# Changing a helical minibinder against a DUF4440 domain-containing protein

The starting design is a 64-residue minibinder that rests two helices against a DUF4440 domain-containing protein from an Acidobacteriota bacterium.

Target sequence: MGASTAAMIRTARARDTGPPRNRISCLYTMAWMRSKGRPHDRNLMREDEQQIHMLFDAGDRALMAADIDALDRVFAEDYVQYDPAGQAFTKQEVLNNLRSGKTRYPVIVSTRREIRLFANFAIVHGSESDEVEAEGKRFAVRYLYMDVVCKRDGRWQIVGSQLVKPEDKEYS

Starting design: MTELERTRRSRREHEELAEEIEEYLAENGGNLGPDEISAIKKALRFLRRKIEVFKEQEEELERE

Predicted complex (target, then binder):
């Protein structure tokens, strides 16, 4: 899940409007199968994976609706997001940008979400094709992310995000 | 709760998470593929970067 439109406005203008079509999910599926344990562990991993998908879906919906309370529940209290240039944004900075109306996300399309689940934490690699409104303009953005997600007190939350600059796929 | 106390709690929570991930890698590393190990190491690097930032913030807040 991407929540760094302020970073995108300051760091780069995206011209890549086409989502990638690749087979990376095959590698993640194979890794997950190799990491499987006992039969009851497989059932627990399926439930956790579903909960992580639901968490990210809820985050996307909250961003699109500018639902601050919902987004507050998705992010851990000490959440931090790093943009491709390495600039950090705290949970409150991300929420304040949305609360103020400086940035809105009318469209979020998750184009890839690969979950590597380990016991009580997960690493999620993904990509999004978003439409963003900021500074009186509406523009398309595509970015990649790596998120660290942790289960505490029976609930999954996103602890951190590292945004990655997508490959330039534009041909003239 | 003060900003200093909040920052210390966050640092400790991240240290605990990093330790859990390190233990997972130590216990299960022989059964993990290279892609899995690489992903775990990237996550550890990310967490260690956060921990260092919290430490710097704590030092600044202690001087005030």
């Amino acid at each position: 899940m991407g929540a760094s439109t302020a970073a995108m406005i300051r760091t780069a203008r995206a011209r890549d409007t086409g989502p990638p079509r690749n087979r990376i999910s095959c590698l993640y599926t194979m890794a997950w199968m190799r990491s499987k344990g006992r039969p009851h562990d497989r059932n627990l991993m399926r439930e956790d994976e579903q909960q992580i998908h639901m968490l990210f879906d809820a985050g996307d919906r909250a961003l699109m609706a500018a639902d601050i309370d919902a987004l507050d529940r998705v992010f851990a209290e000490d959440y931090v997001q790093y943009d491709p240039a390495g600039q950090a944004f705290t949970k409150q900075e991300v929420l304040n940008n949305l609360r103020s109306g400086k940035t809105r996300y009318p469209v979020i399309v998750s184009t890839r979400r690969e979950i590597r689940l380990f016991a009580n934490f997960a690493i999620v690699h993904g990509s999004e094709s978003d439409e963003v409104e900021a500074e009186g303009k509406r523009f398309a953005v595509r970015y990649l992310y790596m998120d660290v997600v942790c289960k505490r007190d029976g609930r999954w939350q996103i602890v951190g995000s590292q945004l990655v600059k997508p490959e330039d796929k534009e041909y003239s | 709760m003060t900003e200093l106390e909040r920052t210390r709690r966050s640092r400790r929570e991240h240290e605990e998470l990093a330790e859990e991930i390190e233990e997972y890698l130590a216990e299960n590393g022989g059964n993990l593929g290279p892609d899995e190990i690489s992903a775990i190491k990237k996550a550890l690097r990310f967490l260690r970067r956060k921990i260092e930032v919290f430490k710097e913030q704590e030092e600044e807040l202690e001087r005030e």

On the binder's helix 1, Ser10 and His14 touch the target's loop residue Asp78. Glu13 lies near that same acid and forms a salt bridge with Arg152. Further along, Glu20 hydrogen-bonds to Asn120, Ile21 meets Phe121, and Tyr24 covers Phe118 and Phe121.

Helix 2 lies mostly over the target's strands. Ile40 touches Phe118, Ala43 meets Ile123, and Phe46 spreads across Tyr82, Met146, Val148 and residues 160 to 162. Arg49 reaches Tyr82 and Gln162, while Lys50 lies against Val80 and Tyr82 and hydrogen-bonds to the backbone of Asp78 and Val159. Throughout, residues numbered up to 64 are the binder's, and those with higher numbers are the target's.

All structures and outcomes here are computed, and no affinity has been measured. Each design is made from the running best and compared with it.

## Design 1: Ala43Ser

Ala43, on helix 2, sets its methyl group against the target's Ile123. Replacing it with serine is predicted to impair binding, and the binder can no longer be placed reliably. A hydroxyl is probably unwelcome against this nonpolar side chain. The starting design remains the running best.

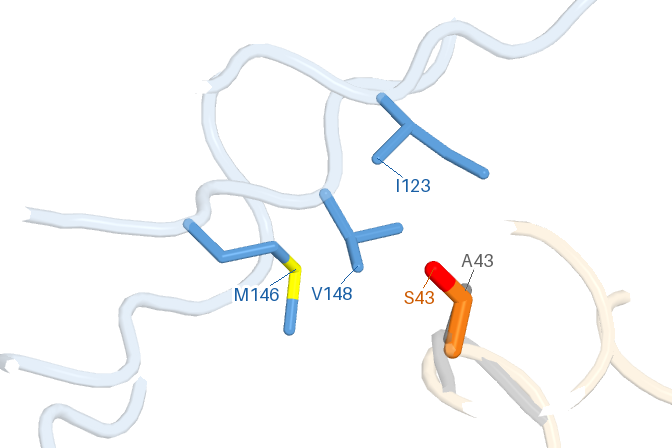
Ala43Ser laid onto the earlier pose, with the old side chain in gray, the new one in orange, and the target's Ile123, Met146 and Val148 in blue. Dashes in these pictures mark polar contacts in a single prediction; a bond that most other predictions lack is treated as absent in the text.

## Design 2: Glu13Lys and Ala43Arg

Glu13 sits between an attractive charge, the target's Arg152, and a repulsive one, Asp78. Ala43 touches Ile123. With both made basic, computed binding goes down, and no dependable pose emerges. Lysine would trade the salt bridge for repulsion from Arg152, and arginine may be too large and polar for the alanine's spot. Either could be responsible, and neither is kept.

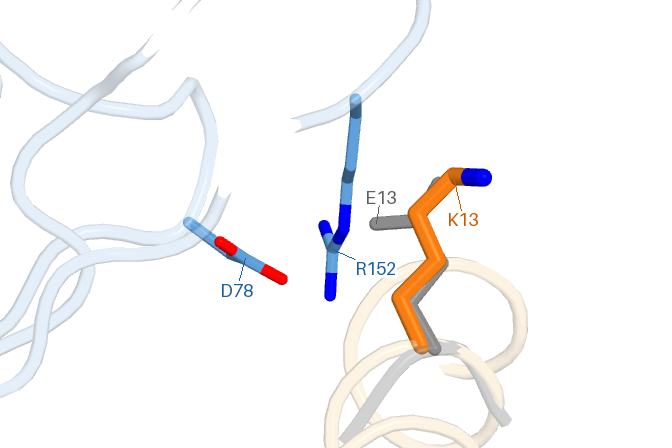
Glu13Lys laid onto the earlier pose, near the target's Asp78 and Arg152.

## Design 3: Ile21Asp and Tyr24Met

Ile21 and Tyr24 together cover the target's Phe121, and the tyrosine also reaches Phe118. The pair of changes gives a predicted loss, with the binder's position left uncertain. Aspartate would bring a charge against an aromatic ring, while methionine lacks tyrosine's flat face, so both plausibly disturb this hydrophobic patch. The starting design stays.

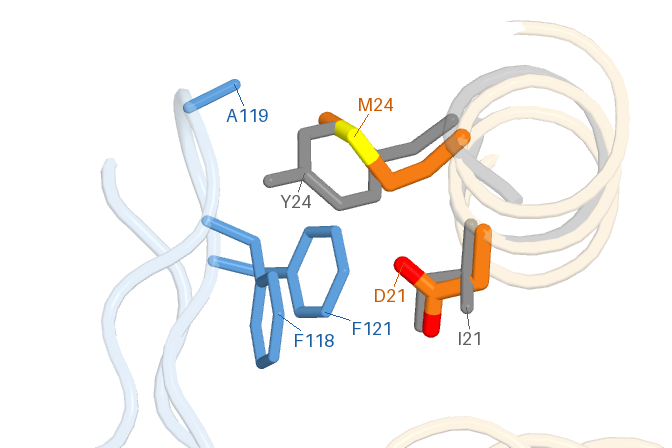
Ile21Asp and Tyr24Met laid onto the earlier pose, beside the target's Phe118, Ala119 and Phe121.

## Design 4: Lys42Gln

Lys42, on helix 2, has no consistent contact with the target. Changing it to glutamine is predicted to improve binding greatly.

Gln42 hydrogen-bonds to the target's His125 and rests against Met146. Its neutral amide can both donate and accept hydrogen bonds, which likely suits a histidine beside a nonpolar residue better than lysine's charged tip does. As the only change, it earns the credit, and this design becomes the running best.

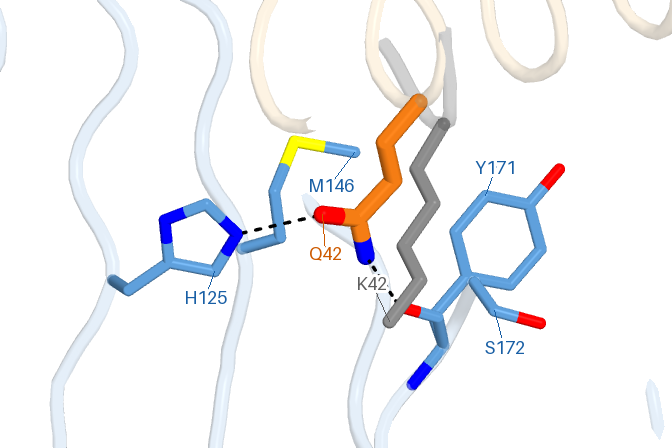
Lys42Gln with the target's His125, Met146, Tyr171 and Ser172.

## Design 5: Glu13Met and Phe46Leu

In the running best, Glu13 lies close to the like charge of the target's Asp78. Phe46 covers Tyr82, Met146, Val148, Gly160, Ser161 and Gln162. The doubly changed design is expected to be a stronger binder.

The pose shifts. Met13 lies along Glu77 and Asp78, and Leu46 keeps the phenylalanine's partners except Val148. Elsewhere, Arg9 gains a salt bridge with Glu77, His14 hydrogen-bonds to Asp78, and the backbone of Arg49 bonds to Tyr82. Lys50 loses its bond to the Asp78 backbone. Removing an acid from beside the acidic loop may help, as may a smaller hydrophobe over the strands, but their effects cannot be separated. Both changes are carried forward.

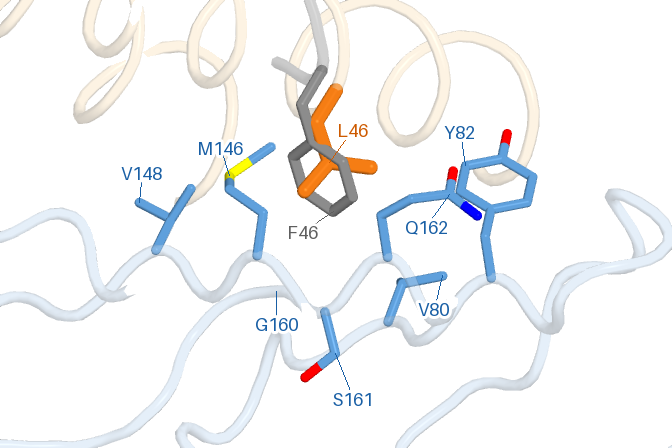
Phe46Leu among the target's Tyr82, Met146, Val148 and Gly160 to Gln162.

## Design 6: Ser10Asn and Lys50Ile

Ser10 touches the target's Asp78, and Lys50 now lies against Val80, Tyr82 and Gly160. The result is a large predicted loss, without a trustworthy pose. Isoleucine is hydrophobic like the lysine's stem, but it is shorter, branched and uncharged. Asparagine could also crowd the loop. The running best is still design 5.

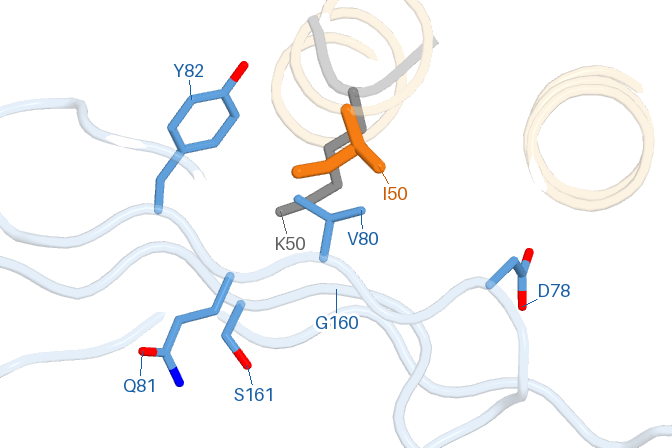
Lys50Ile laid onto the earlier pose, near the target's Asp78, Val80, Tyr82 and Gly160.

## Design 7: Lys50Ile and Glu62Arg

Here the change to Lys50, with its contacts at the target's Val80, Tyr82 and Gly160, is paired with one at Glu62, which has no regular partner on the target. Computed binding falls sharply, and the binder again finds no settled position. Suspicion falls on Lys50Ile, which is shared with design 6, though it has not been tried alone. Both changes are dropped.

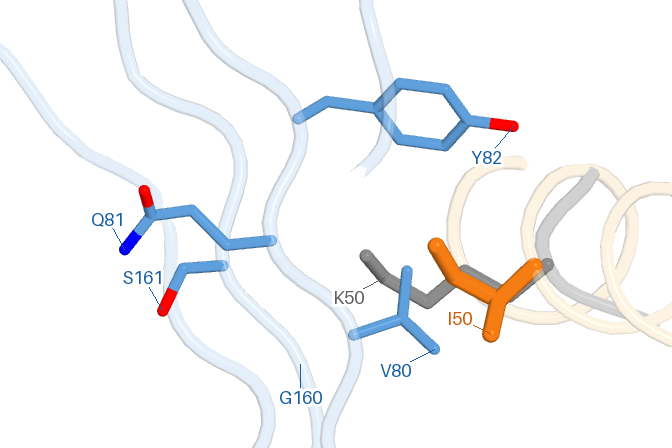
Lys50Ile laid onto the earlier pose, with the target's Val80, Tyr82, Gly160 and Ser161.

## Design 8: Glu20Ala and Lys50Tyr

Glu20 hydrogen-bonds to the target's Asn120, while Lys50 rests on Val80, Tyr82 and Gly160. These changes are predicted to impair binding severely.

The binder adopts a different pose. Ala20 makes no lasting contact, and Tyr50 touches Pro84 and Gln162 and hydrogen-bonds to the Pro84 backbone. The ring may not fit where the slender lysine lay, and the bond to Asn120 is lost as well. Design 5 stands.

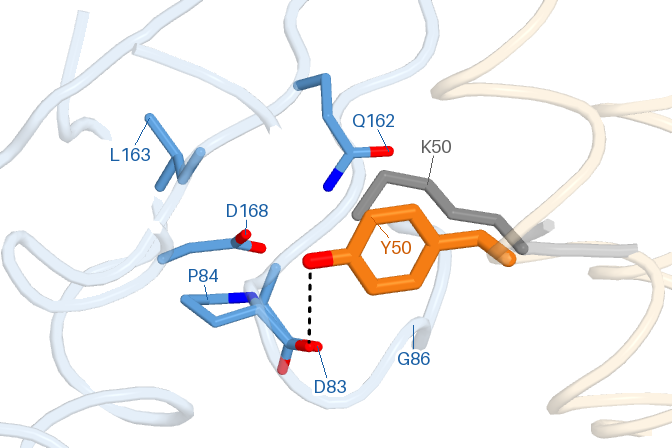
Lys50Tyr with the old binder laid onto the new pose, near the target's Asp83, Pro84 and Gln162.

## Design 9: Glu36Ile and Phe54Asn

These residues lie toward opposite ends of helix 2, with Glu36 against the target's Phe118 and Phe54 against Asp78 and Val80. The new design is expected to be a much weaker binder.

It docks differently, bringing Ile36 onto Tyr82, Val148, Gly160 and Ser161 and leaving Asn54 without a steady partner. Losing the ring over Val80 may loosen the original arrangement, or the added hydrophobe may favor another. Neither change is retained.

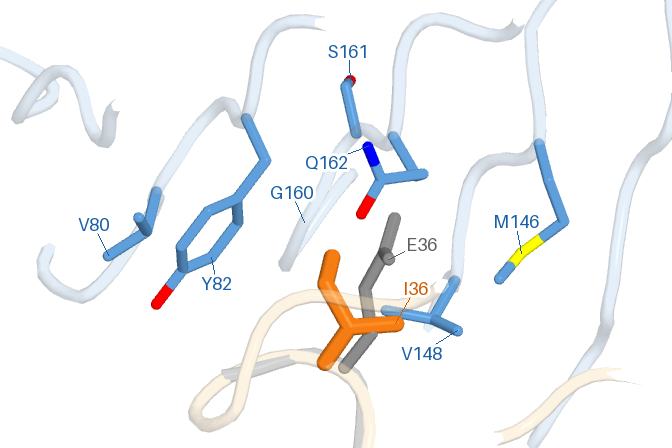
Glu36Ile with the old binder laid onto the new pose, among the target's Tyr82, Val148, Gly160 and Ser161.

## Design 10: Glu36Tyr and Lys50Leu

Glu36 borders the target's Phe118, and Lys50 contacts Val80, Tyr82 and Gly160. Computed binding drops steeply, and no reliable placement is found. Tyrosine might in principle pair with Phe118, but any benefit is hidden here. The loss resembles the others that remove Lys50, and the running best is unchanged.

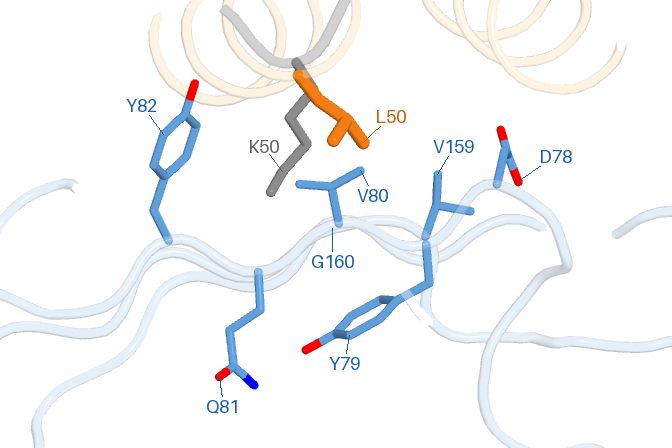
Lys50Leu laid onto the earlier pose, beside the target's Asp78, Val80, Tyr82 and Gly160.

## Design 11: Tyr24Pro and Leu46Phe

Tyr24 covers the target's Phe118, Ala119 and Phe121. Leu46, which returns here to phenylalanine, meets Tyr82, Met146 and Gly160 to Gln162. Together the changes bring a large predicted loss.

In a shifted pose, Pro24 only grazes Phe118, while Phe46 adds Val80 and gives up Gln162. Lys50 regains its bond to the Asp78 backbone, but Met13 leaves Asp78, Glu36 leaves Phe118, and Ile40 leaves Ile123. Proline is the likelier cause, since it removes the aromatic cover and tends to break helices, whereas Phe46 was tolerated earlier. Design 5 is kept.

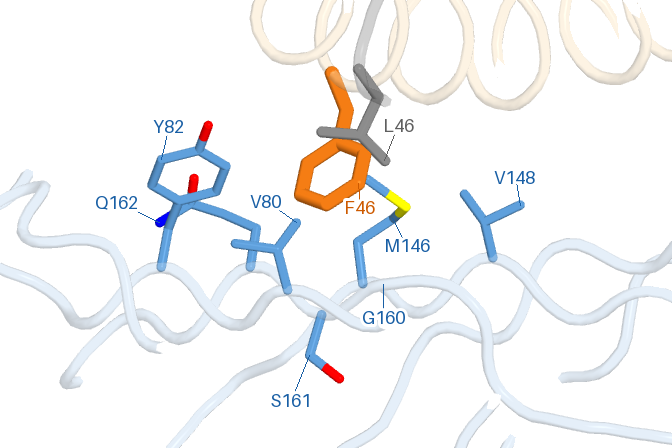
Leu46Phe with the target's Val80, Tyr82, Met146, Gly160 and Ser161.

## Design 12: Leu46Ile and Lys50Gln

Leu46 and Lys50, a helical turn apart, both touch the target's Tyr82 and Gly160. Leu46 also reaches Met146, Ser161 and Gln162, and Lys50 reaches Val80. Changing both is predicted to impair binding greatly.

The pose shifts, Ile46 retains only Met146 and Gln162, and Ile40 loses Ile123. Gln50 still lies against Val80 and Tyr82, hydrogen-bonding to the backbone of Val80 and Val159 and, through its own backbone, to Tyr82. Those bonds do not rescue the design. Isoleucine's branching near the backbone may fit the strands poorly, and the lysine's charge may be missed. Both changes are discarded.

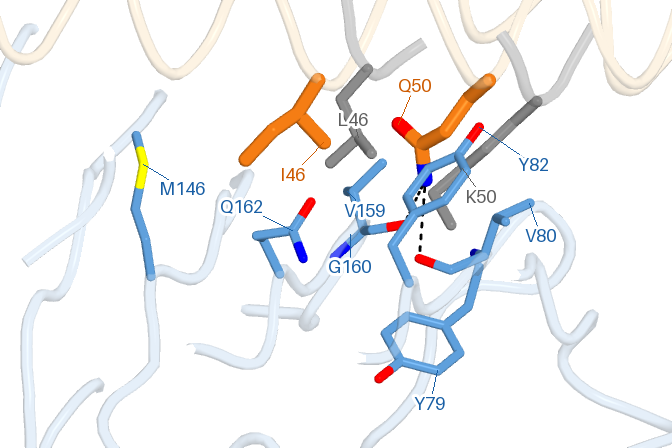
Leu46Ile and Lys50Gln near the target's Val80, Tyr82, Met146, Val159 and Gln162.

## Design 13: Gln57Gly

Gln57, late in helix 2, just brushes the target's Thr90. With glycine, computed binding is essentially unchanged. The faint contact disappears, suggesting that it contributes little. Design 5 remains the running best.

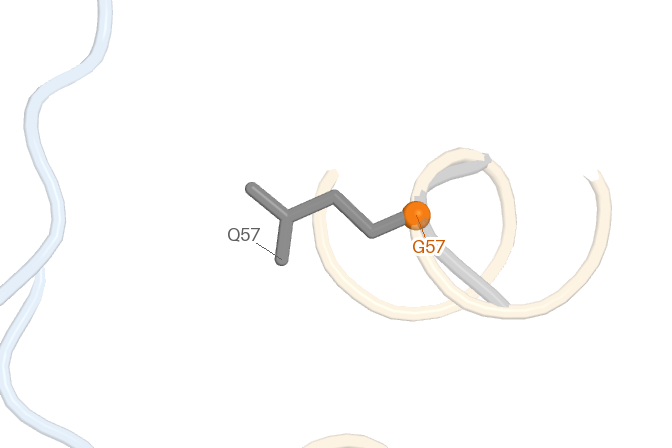
Gln57Gly with the old binder laid onto the new pose and no target residue near enough to be drawn.

## Design 14: Lys50Leu

This design changes only Lys50, the neighbor of the target's Val80, Tyr82 and Gly160. It is expected to be a far weaker binder, and its pose is unresolved.

Losing this lysine to leucine is therefore enough for a large predicted loss. Considered with the isoleucine, tyrosine and glutamine designs, this suggests a need for both a long, slender stem and a positive tip near the Asp78 loop. Lys50 stays.

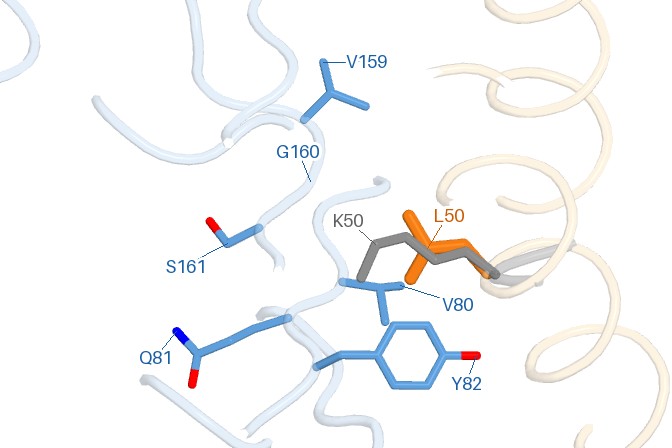
Lys50Leu laid onto the earlier pose, with the target's Val80, Tyr82, Val159 and Gly160.

## Design 15: Leu17Arg and Asp35Phe

Leu17, on helix 1, nestles against the target's Cys150 and Val159, while Asp35 makes only glancing contact with Arg116. Computed binding goes down substantially.

Arg17 keeps the leucine's partners and forms a salt bridge with Asp78, but it also approaches the like charge of Arg152. Phe35 still only skims Arg116, and Ile40 loses Ile123. Repulsion and the cost of a charge in a nonpolar spot may outweigh the salt bridge, although Asp35Phe could contribute. Neither change is adopted.

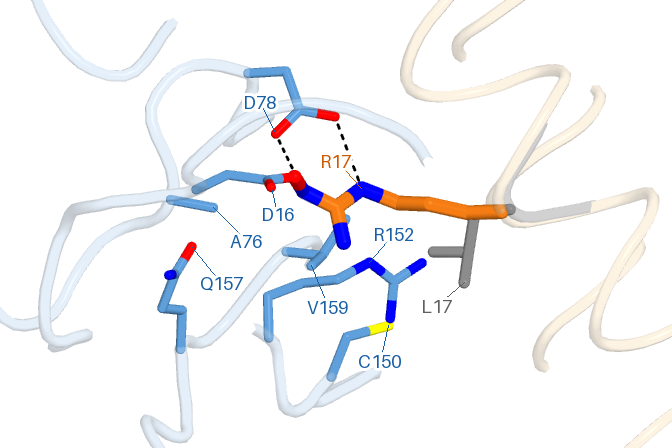
Leu17Arg with the old binder laid onto the new pose, among the target's Asp78, Cys150, Arg152 and Val159.

## Design 16: His14Thr and Ile21Val

His14 touches and hydrogen-bonds to the target's Asp78, and Ile21 rests on Phe121. Making both smaller yields a large predicted gain.

Thr14 keeps a hydrogen bond to Asp78, and Val21 still meets Phe121. Lys50 now forms a salt bridge with Asp78 and regains the bond to its backbone, while giving up side-chain packing with Tyr82 and Gly160. Ile40 loses Ile123, so that loss alone is unlikely to explain the earlier setbacks. The smaller residues may let the binder settle closer to Asp78, but neither can be credited separately. Both are kept.

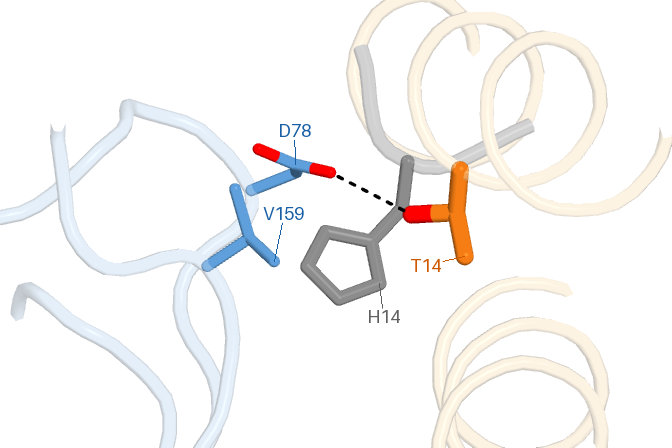
His14Thr beside the target's Asp78 and Val159.

## The overall best design

Design 16 is the best overall, carrying Glu13Met, His14Thr, Ile21Val, Lys42Gln and Phe46Leu. It is expected to be a much stronger binder than the starting design, and its interface is predicted with confidence.

Final design: MTELERTRRSRRMTEELAEEVEEYLAENGGNLGPDEISAIKQALRLLRRKIEVFKEQEEELERE

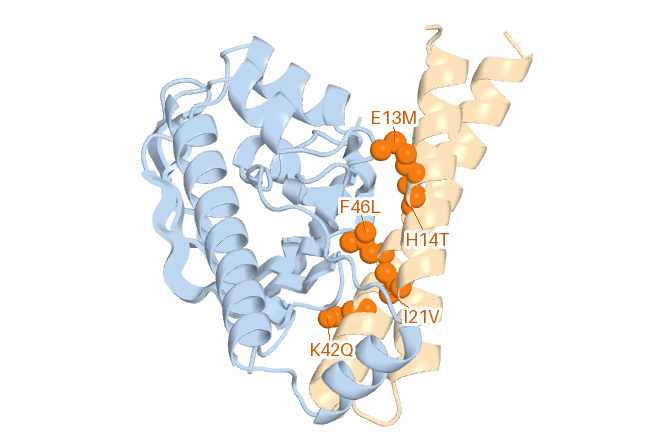
The whole final complex, with the target in pale blue, the binder in pale orange, and side chains that differ from the start as orange spheres.

## What this target wants from a binder

Around the target's Asp78, the predictions favor lysine at binder position 50, a small hydrogen-bonding residue such as threonine at 14, and uncharged methionine at 13. Phe54 covers Asp78 and Val80. Every design that replaces Lys50 gives a large predicted loss.

Over the strands, the predictions favor glutamine at 42 to bond with His125, alanine at 43 against Ile123, and leucine at 46 against Tyr82 and Met146, with Arg49 reaching Gln162. Along helix 1, they favor leucine at 17 by Cys150 and Val159, glutamate at 20 for Asn120, and valine at 21 with tyrosine at 24 over the Phe118 and Phe121 patch. Position 57 appears to matter little.

The predictions argue against polar or charged residues at 17, 21 and 43, against losing the ring at 24 or 54, and against isoleucine at 46. Only Lys42Gln, Ala43Ser, Lys50Leu and Gln57Gly are tested alone, so the other preferences are inferred from paired changes and modelled contacts.